# Side-chain changes in an antibody Fv directed at biotin carboxyl carrier protein

The target, from the biotin carboxyl carrier protein of Rhodobacterales acetyl-CoA carboxylase, has the sequence: MAAPAPAAGSATEDPASHPGAVTSPMVGTVYMQAEPGAPAFVSVGTQVSEGDTLLIIEAMKTMNHIPAPRGGTVKRILIEDGAAVEYGAPLMIIE

The starting antibody Fv is: VH: QVQLQQSGPRLVRPSQTLSLTCAISGDSVSARRTLWSWIRQSPSRGLEWLGRTIYRGRWNDDYAVSVKSRITVNPDTSRNQFTLQLNSVTPEDTALYYCARVAKNEDDLSKLSYYWGQGTLVTVSS VL: QSALTQPASVSGSPGQSITISCTGTSSDVRYENYVSWYQQHPDKAPKVLLYEATKRQSGVSSRFSGSKSGNTASLTISGLQAEDQADYHCSSYADNTHLVFGGGTKLTVL

Predicted starting complex, target first:
């Protein structure tokens, strides 16, 4: 089942479709830092390597470190500390 | 209103274990987004962070490299307190010991609140 | 010893402004945004004045303000008062969880 896709126009408002998107693999609560008052794991402009922790998602009493799927620069951060996220929610853009 | 009340011995002999307690009132030791720390202060070293624990479904601990082989921070939910255990002390562990709390405000996660215990002077001497 | 450098002492007269610096020994920009400032009177626990370089703790006078530039954070005390005479400490993070402190600055009010 395919709908006609607009061939022209910007897709900047569809962050989950961005080729550099990192999406949530689970439902949970986001923590952007290791502890209250500590530096965020990443900010816009941060250079990351594959496997670096980007954030934590707490699900069902488990703290899940979310790794960078590839090296690159964090271009956008799309969620806030403490946010509730669902499966597939866009978290950030790495290019 | 959160308060931290410290207790423990003021004199410990070398090679023994130093144990201090920080009792918490006005909050739970397992509160979300809340950090429980131990810091010490001496004339020769100034303020020195020792370690901390945080509850995020499980207790998550981290310690300063200088003491990592000898230190444990233990939360106790039944007594609503957390303890410092420092093994094999030497006179260089003589210091004023503080427990501390840092918490995010539940209504505004950009705000933090800080509380420190009153301090316990521990002398390590034979 | 300390990864953060503070002047050993500063002094000022009542009503004036003074500034205390806290300089990292590396240019790791990530950690300079997370400097905290503490005031400590004799025989008292340190009291947090500022965190995250510029944010005031609830109940702290607006006479205390913070700034940062490069690898240096600064605490400014305006309208200096006798009771401001104390030791002042800074802290920041060596990494994501390991807090480090400066050596402290004794402020004398003349």
């Amino acid at each position: 089942m395919a709908a006609p896709a607009p061939a022209a126009g910007s897709a900047t408002e569809d962050p989950a479709s961005h080729p550099g998107a990192v999406t949530s693999p689970m439902v949970g609560t986001v923590y952007m830092q290791a502890e209250p008052g500590a530096p965020a794991f990443v900010s816009v402009g941060t250079q990351v390597s594959e496997g670096d922790t980007l954030l934590i998602i707490e699900a069902m009493k488990t703290m899940n470190h979310i790794p960078a799927p590839r090296g690159g620069t964090v271009k956008r951060i799309l969620i806030e500390d403490g946010a509730a996220v669902e499966y597939g929610a866009p978290l950030m853009i790495i290019e | 209103q959160v308060q931290l009340q410290q207790s423990g011995p003021r004199l410990v002999r070398p090679s023994q274990t130093l144990s201090l307690t920080c009792a918490i009132s006005g909050d739970s030791v397992s509160a979300r987004r809340t950090l429980w720390s131990w810091i010490r202060q001496s004339p020769s070293r100034g303020l020195e962070w020792l370690g901390r624990t945080i509850y995020r479904g499980r207790w998550n601990d981290d310690y300063a490299v200088s003491v990592k082989s000898r230190i444990t921070v233990n939360p106790d939910t039944s007594r609503n307190q957390f303890t410092l255990q420092l093994n094999s002390v030497t006179p260089e562990d003589t210091a004023l010991y503080y427990c501390a709390r840092v918490a995010k405000n539940e209504d505004d996660l950009s705000k933090l609140s800080y509380y420190w215990g009153q301090g316990t002077l521990v002398t390590v001497s034979s | 010893q300390s990864a953060l450098t503070q002047p050993a002492s500063v002094s000022g007269s009542p009503g004036q402004s003074i500034t205390i610096s806290c300089t990292g020994t590396s240019s790791d920009v990530r950690y300079e945004n997370y400097v905290s400032w503490y005031q400590q009177h004799p025989d008292k626990a340190p009291k947090v004045l500022l965190y995250e370089a510029t944010k005031r703790q609830s109940g702290v006078s607006s006479r205390f303000s913070g700034s940062k530039s490069g690898n240096t954070a600064s605490l400014t005390i305006s309208g200096l008062q006798a009771e401001d005479q104390a030791d002042y400490h800074c802290s920041s993070y060596a990494d994501n969880t390991h807090l480090v402190f400066g050596g402290g600055t004794k402020l004398t009010v003349l």

The site centres on a target loop running from Gln33 to Ser43, where acidic Glu35 precedes the small, largely nonpolar stretch Pro36, Gly37, Ala38 and Pro39. Target strands contribute Tyr31, Glu58, Thr62 and Met63, and other loops add Lys61 and Asp81. Antibody residues are labelled heavy or light and numbered sequentially along each chain.

All structures and binding effects described here are computed, and none has been tested by experiment. Each variant is built on the running best, initially the starting Fv, and its changes carry forward only if it is predicted to bind better.

## 1. Heavy Asn105Pro

Heavy Asn105 lies in CDR-H3 and makes no persistent contact with the target. Versus the running best, Asn105Pro is predicted to bind about equally well. Proline also stays clear of the target, although heavy Leu112 gains contact with target Gly37. The loop appears to tolerate a stiffer backbone here without profiting from it.

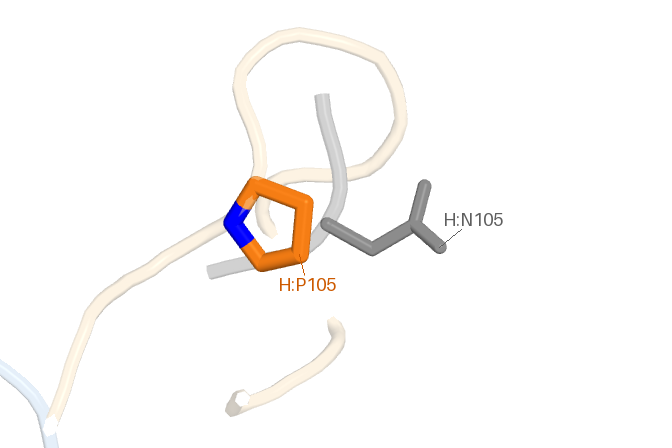
Heavy Asn105Pro, with the old side chain gray and the new one orange; target residues, blue in the close-ups, are here too distant to be drawn. These views use one predicted model apiece and draw its polar contacts as dashes; the text follows the consensus of the predictions, so the two can differ.

## 2. Heavy Arg52Ile

Heavy Arg52, in CDR-H2, forms a salt bridge with target Glu35. Against the running best, the Arg52Ile variant loses on predicted affinity. The complex cannot be modelled reliably, so its contacts are unknown. A short hydrocarbon side chain cannot pair with a carboxylate, and the missing charge is the likely cause.

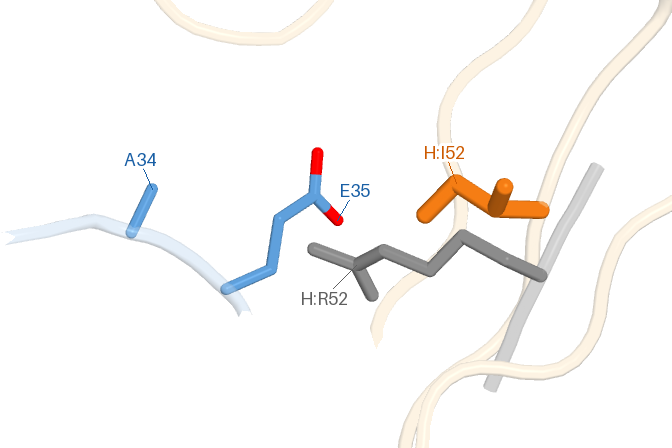
Heavy Arg52Ile beside target Ala34 and Glu35.

## 3. Heavy Leu35Arg

Heavy Leu35, in CDR-H1, rests against target Glu35. The expectation is that Leu35Arg leaves binding essentially unchanged. Arginine preserves the packing and adds a salt bridge to that glutamate. Because heavy Arg52 already pairs with it, further positive charge may only repay the cost of its own desolvation.

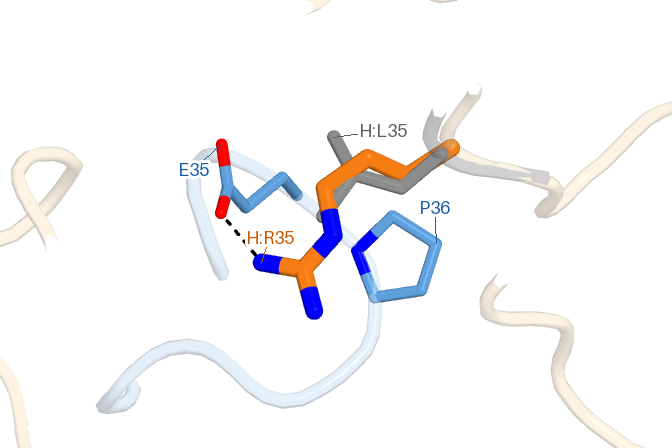
Heavy Leu35Arg with target Glu35 and Pro36.

## 4. Heavy Val102Tyr

Heavy Val102, in CDR-H3, only grazes target Pro36. Versus the running best, Val102Tyr is predicted to bind far worse. No dependable bound arrangement emerges. Valine may occupy a confined space, where a phenol ring would displace either CDR-H3 or the target loop.

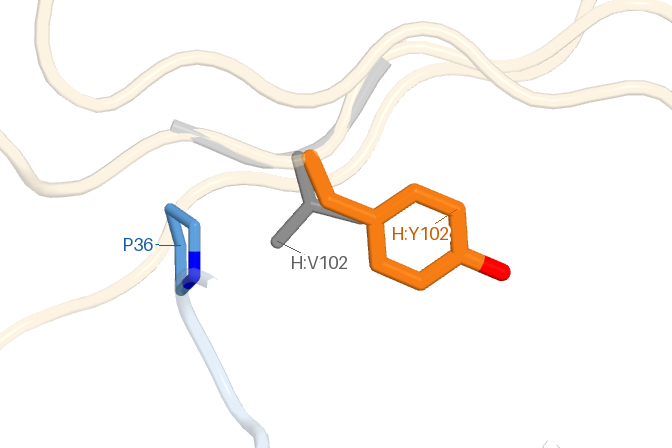
Heavy Val102Tyr laid onto the earlier design's pose, near target Pro36.

## 5. Heavy Lys104Arg + light Tyr93Met

Heavy Lys104, in CDR-H3, lies against target Pro36 and forms a salt bridge with Asp81. Light Tyr93, in CDR-L3, hydrogen-bonds to target Glu35 and covers Gly37, Ala38 and Pro39. Against the running best, the double variant loses on computed affinity. Its placement on the target is uncertain. Methionine lacks the hydroxyl and flat ring that seem to suit this loop, but either change could be responsible.

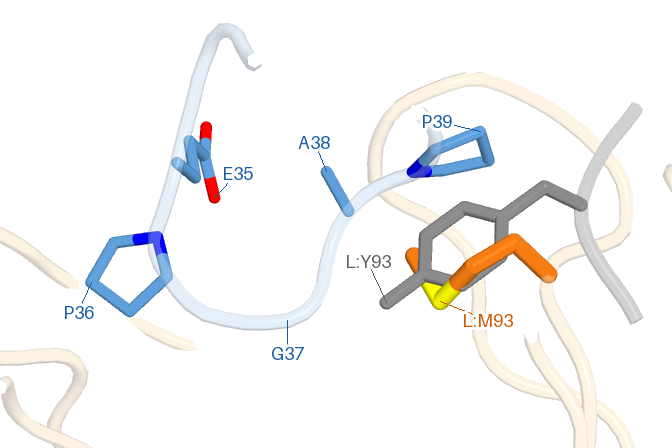
Light Tyr93Met alongside the target loop from Glu35 to Pro39.

## 6. Heavy Arg56Ala + light Asn96Val

Heavy Arg56, in CDR-H2, hydrogen-bonds to the backbone of target Ala34 and leans on Met63. Light Asn96, in CDR-L3, skims target Ala34, Glu35 and Ala38 through Phe41. Together, the changes are expected to weaken binding greatly. The model is too uncertain to assign contacts. Alanine may leave a gap, and valine removes a polar group beside the target loop, but these effects cannot be separated.

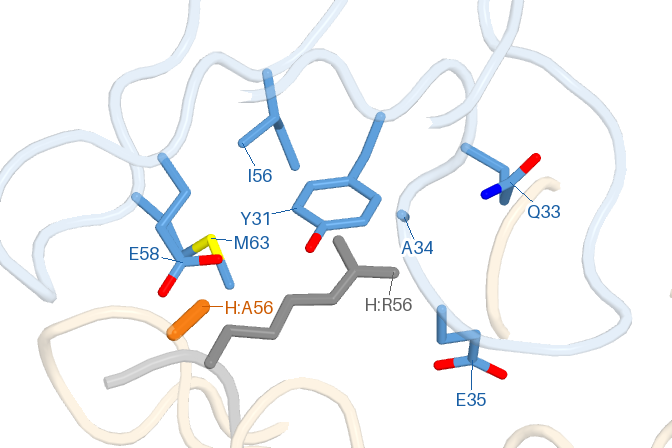
Heavy Arg56Ala among target residues including Tyr31, Ala34, Glu58 and Met63.

## 7. Heavy Arg56Met

This change replaces heavy Arg56 alone, where it meets the target's Ala34 backbone and Met63. Versus the running best, Arg56Met binds about equally well in the prediction. Methionine retains the Met63 contact but gives up the hydrogen bond. Heavy Arg33 now reaches target Met63 and bonds to the Gln33 backbone, while heavy Lys104 stops packing against target Pro36. The gains plausibly offset the losses, suggesting that charge is dispensable here.

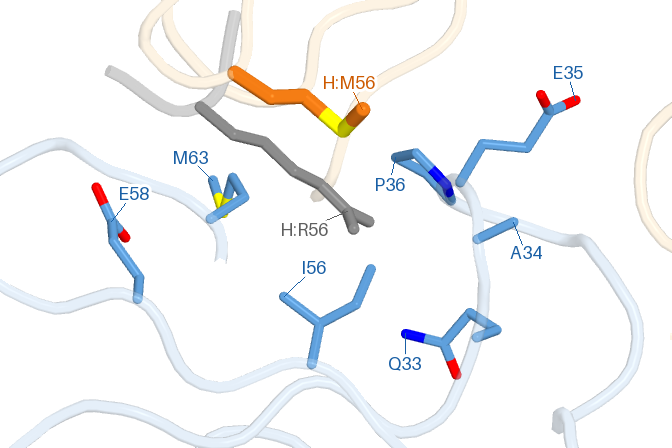
Heavy Arg56Met with nearby target residues, including Gln33, Ala34 and Met63.

## 8. Heavy Gly57Ala

Heavy Gly57, in CDR-H2, makes only glancing contact with target Lys61. Against the running best, the Gly57Ala variant wins on predicted affinity and is carried forward. Alanine brushes target Lys61, Thr62 and Met63. Such faint contacts hardly explain the gain, and the methyl group may also help by restricting a flexible backbone.

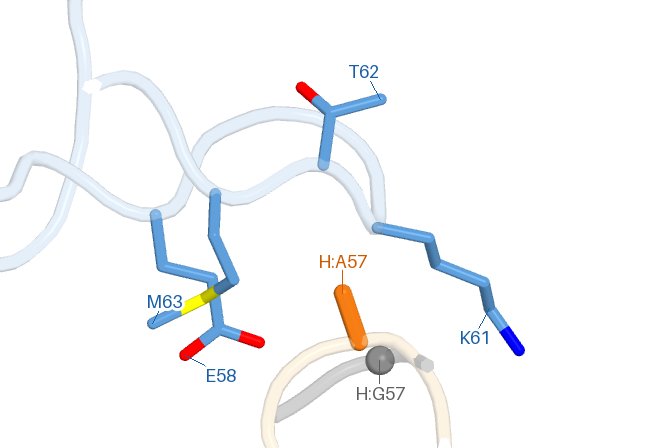
Heavy Gly57Ala facing target Glu58, Lys61, Thr62 and Met63.

## 9. Heavy Arg56Leu

With heavy Ala57 beside it, heavy Arg56 still bonds to the target's Ala34 backbone and contacts Met63. The prediction is that Arg56Leu weakens binding. Leucine keeps only the Met63 contact, which heavy Arg33 now shares, and heavy Lys104 loses its packing against target Pro36. In this setting, the lost hydrogen bond apparently goes uncompensated.

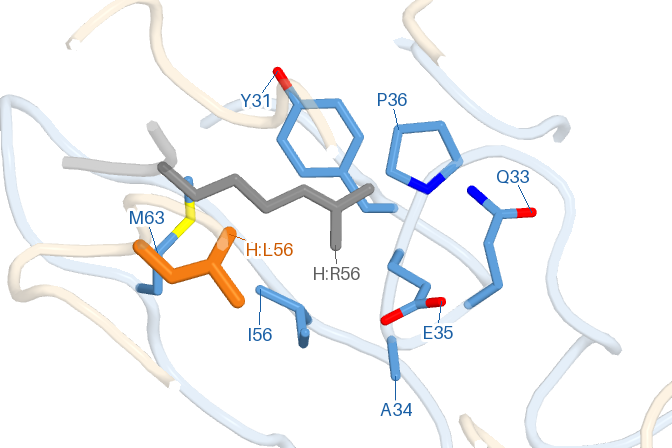
Heavy Arg56Leu among target residues including Tyr31, Ala34, Pro36 and Met63.

## 10. Heavy Lys104Arg

In the running best, heavy Lys104 hydrogen-bonds to target Gln33 as well as engaging Pro36 and Asp81. Versus that design, Lys104Arg is modelled to bind worse. Arginine maintains the Pro36 packing and Asp81 salt bridge but drops the Gln33 bond. Its broad guanidinium group probably fits less well than lysine's compact amine, despite the equal charge.

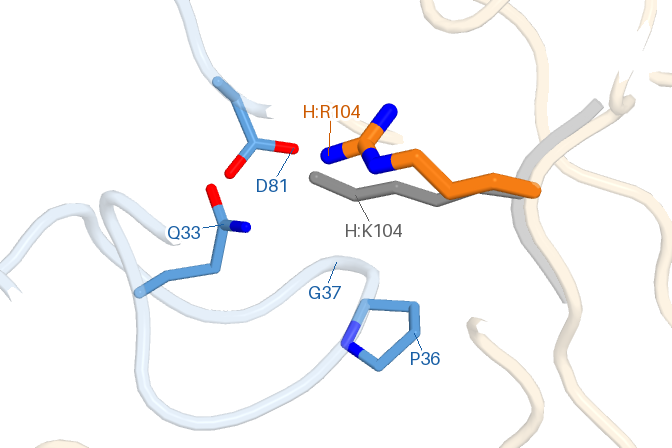
Heavy Lys104Arg with target Gln33, Pro36, Gly37 and Asp81.

## 11. Heavy Arg52Tyr

Heavy Arg52, the salt-bridge partner of target Glu35, is here replaced by an aromatic residue. Against the running best, the Arg52Tyr variant loses heavily on predicted affinity. Tyrosine touches the glutamate and hydrogen-bonds to it, while heavy Ile54 loses its own contact there. Taken with the isoleucine result, this suggests that neither packing nor a neutral hydrogen bond replaces the charge pair.

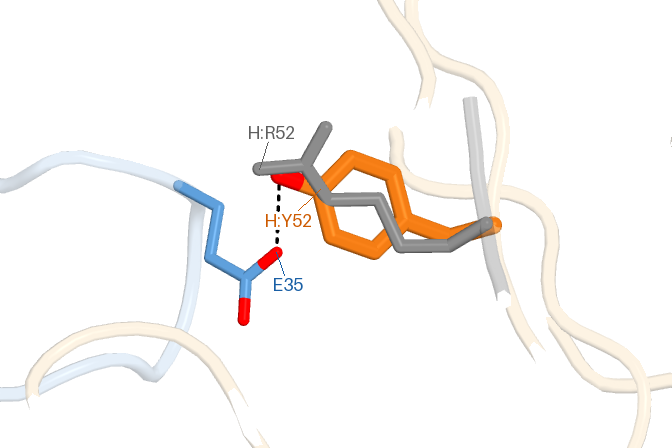
Heavy Arg52Tyr next to target Glu35.

## 12. Heavy Ile54Met + light Tyr34Ala

Heavy Ile54, in CDR-H2, sits against target Glu35 and Pro36. Light Tyr34, in CDR-L1, covers target Ala38 and Pro39 and bonds to the Ala40 backbone. The pair of changes is expected to strengthen binding, and both are carried forward.

Methionine retains target Glu35, alanine retains target Pro39, and heavy Val102 settles against target Pro36. Both changed positions lose contacts, so the contacts offer little explanation. A flexible methionine or the removal of a bulky ring may let the target loop seat better, but neither change can be credited alone.

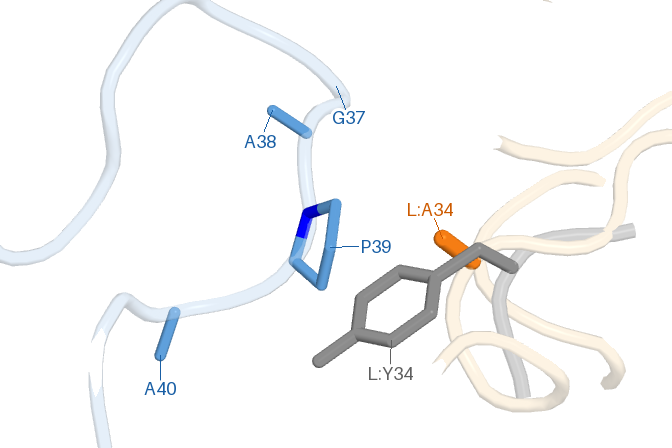
Light Tyr34Ala beside target Gly37, Ala38, Pro39 and Ala40.

## 13. Heavy Asn60Gln

Heavy Asn60, in CDR-H2, has no stable contact with the target. Versus the running best, Asn60Gln is predicted to bind about as well. The longer amide just reaches target Met63, probably too marginally to matter.

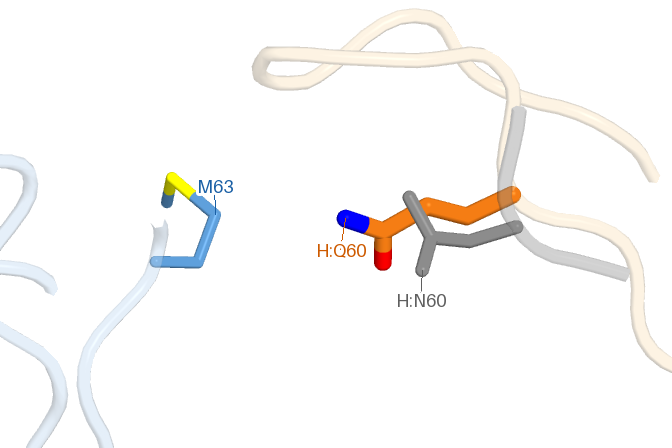
Heavy Asn60Gln near target Met63.

## 14. Light Ala34Asn

The newly adopted light Ala34 rests on target Pro39. Against the running best, the Ala34Asn variant roughly ties on computed affinity, so alanine stays. Asparagine keeps that contact and hydrogen-bonds to the target backbone at Gly37 and Ala38. Light Arg30 gains a bond to the target's Ala40 backbone, but light Tyr31 loses its packing on target Pro39. The new bonds may merely balance the lost packing and displaced water.

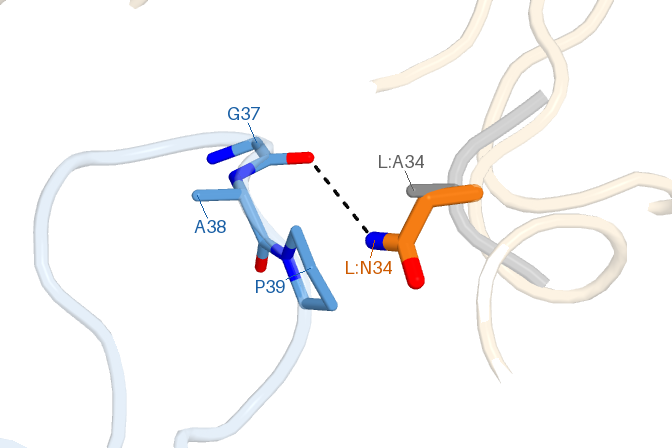
Light Ala34Asn with target Gly37, Ala38 and Pro39.

## 15. Light Tyr31Leu

Light Tyr31, in CDR-L1, also lies against target Pro39. The expectation is that Tyr31Leu leaves binding about the same. Leucine makes no lasting target contact, while heavy Leu35 picks up target Pro36. The ring's contribution therefore seems modest or easily compensated.

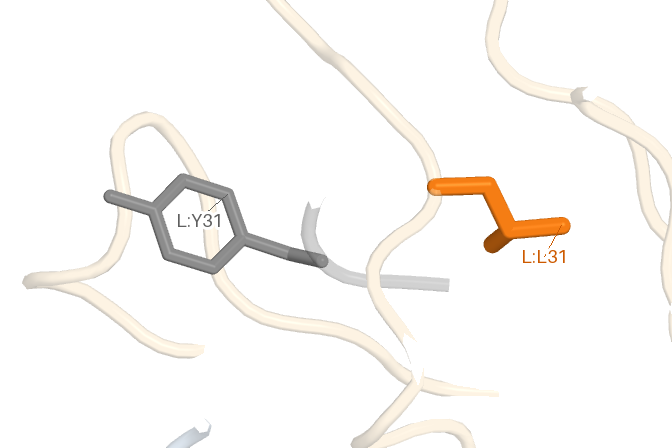
Light Tyr31Leu, with the old binder laid onto the new pose and no target residue near enough to draw.

## 16. Heavy Leu112His

Heavy Leu112, in CDR-H3, only brushes target Pro36 and Gly37 at this stage. Versus the running best, Leu112His is predicted to bind worse. Histidine packs against target Pro36, heavy Arg33 bonds to target Tyr31, and light Arg30 reaches target Val42. However, heavy Arg56 loses contact with target Tyr31, and heavy Lys104 loses its bond to target Gln33. A polar ring may suit this nonpolar patch poorly and shift the surrounding interface.

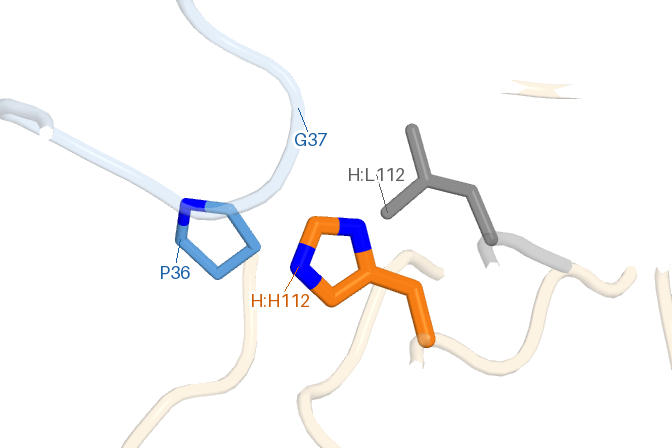
Heavy Leu112His beside target Pro36 and Gly37.

## 17. Heavy Arg56Leu

This change recurs in a design now carrying heavy Met54 and light Ala34, where heavy Arg56 contacts target Tyr31 and Met63 and bonds to the Ala34 backbone. Against the running best, the Arg56Leu variant wins on predicted affinity and is carried forward.

Leucine nestles against target Tyr31, Glu58 and Met63. Heavy Arg33 bonds to the target backbone at Gln33 and Ala34 and takes over packing against Pro36 from heavy Val102 and Lys104, the latter also losing its Gln33 bond. Unlike in variant 9, the Ala34 backbone finds a replacement partner and leucine packs more broadly. The intervening changes probably permit this rearrangement.

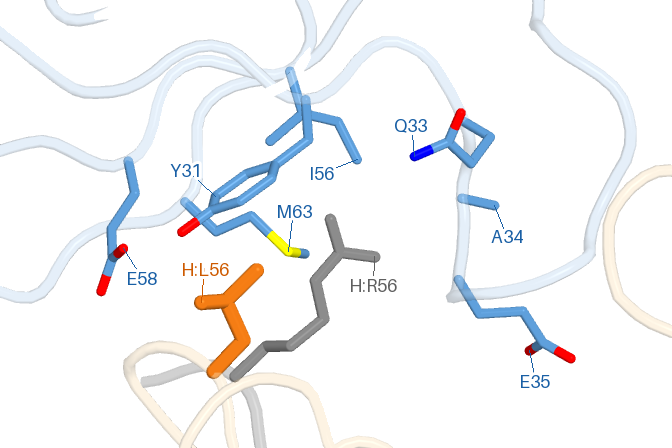
Heavy Arg56Leu among target residues including Tyr31, Ala34, Glu58 and Met63.

## 18. Heavy Leu56Tyr + heavy Ala57Gly

Heavy Leu56 contacts target Tyr31, Glu58 and Met63, and heavy Ala57 now sits against target Lys61 and Thr62. The combined changes are expected to weaken binding sharply. Tyrosine retains only Met63, glycine merely grazes Lys61, and heavy Arg33 loses its hold on the target's Ala34 backbone and Pro36. The ring may be too bulky, and glycine reverses an earlier gain, but their shares in the loss are unresolved.

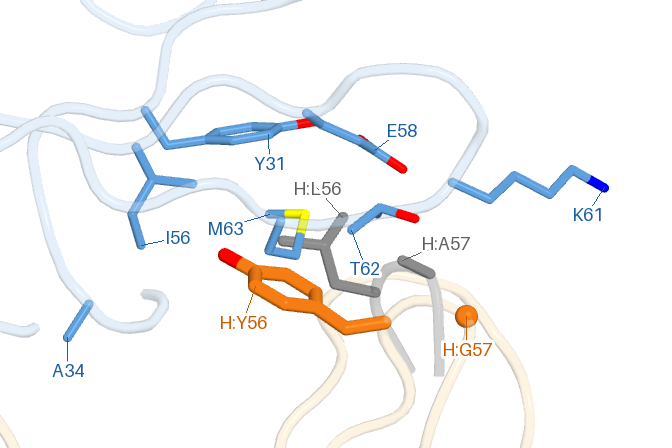
Heavy Leu56Tyr + heavy Ala57Gly with target residues including Tyr31, Glu58, Lys61, Thr62 and Met63.

## The resulting design and the target's preferences

The best design overall carries heavy Ile54Met + heavy Arg56Leu + heavy Gly57Ala + light Tyr34Ala: VH: QVQLQQSGPRLVRPSQTLSLTCAISGDSVSARRTLWSWIRQSPSRGLEWLGRTMYLARWNDDYAVSVKSRITVNPDTSRNQFTLQLNSVTPEDTALYYCARVAKNEDDLSKLSYYWGQGTLVTVSS VL: QSALTQPASVSGSPGQSITISCTGTSSDVRYENAVSWYQQHPDKAPKVLLYEATKRQSGVSSRFSGSKSGNTASLTISGLQAEDQADYHCSSYADNTHLVFGGGTKLTVL

It is predicted to bind far better than the starting Fv, and its interface is modelled with confidence.

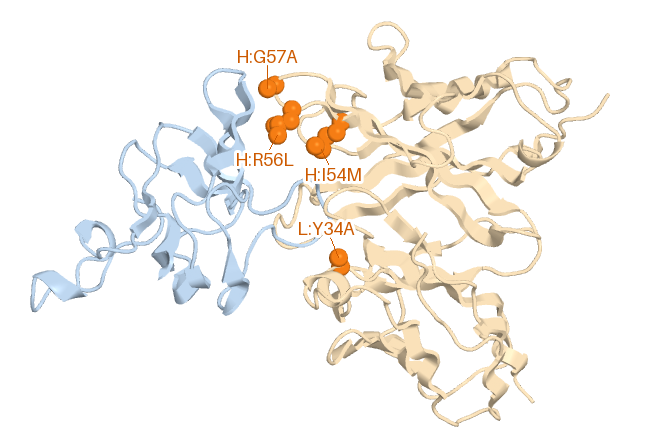
The whole final complex, with the target pale blue, the antibody pale orange and the side chains that differ from the start as orange spheres.

The predictions favor positive partners for the target's acidic residues, particularly arginine at heavy 52 for Glu35 and lysine at heavy 104 for Asp81. Heavy Arg32 pairs with target Glu58, heavy Arg33 holds the target backbone at Gln33 and Ala34, and light Tyr93 bonds to target Glu35 while covering Gly37 to Pro39. Support for these latter roles is mainly structural, since none of these residues is changed in isolation.

Around these polar contacts, the predictions favor nonpolar side chains of modest size. Alanine at heavy 57 faces target Lys61 and Thr62, while valine at heavy 102 and leucine at heavy 112 suit the surroundings of target Pro36. Methionine at heavy 54 and alanine at light 34 are favored as a pair. Leucine at heavy 56, against target Tyr31 and Met63, is favored only with that pair present, so a change rejected in one background can merit another look in the next.

The predictions disfavor neutral replacements at heavy 52, tyrosine at heavy 102, arginine at heavy 104, histidine at heavy 112, and tyrosine at heavy 56 combined with glycine at heavy 57. An extra salt bridge from heavy 35 or extra hydrogen bonds from light 34 bring no predicted gain, suggesting that this site rewards close fit around its existing charge pairs more than additional polar contacts.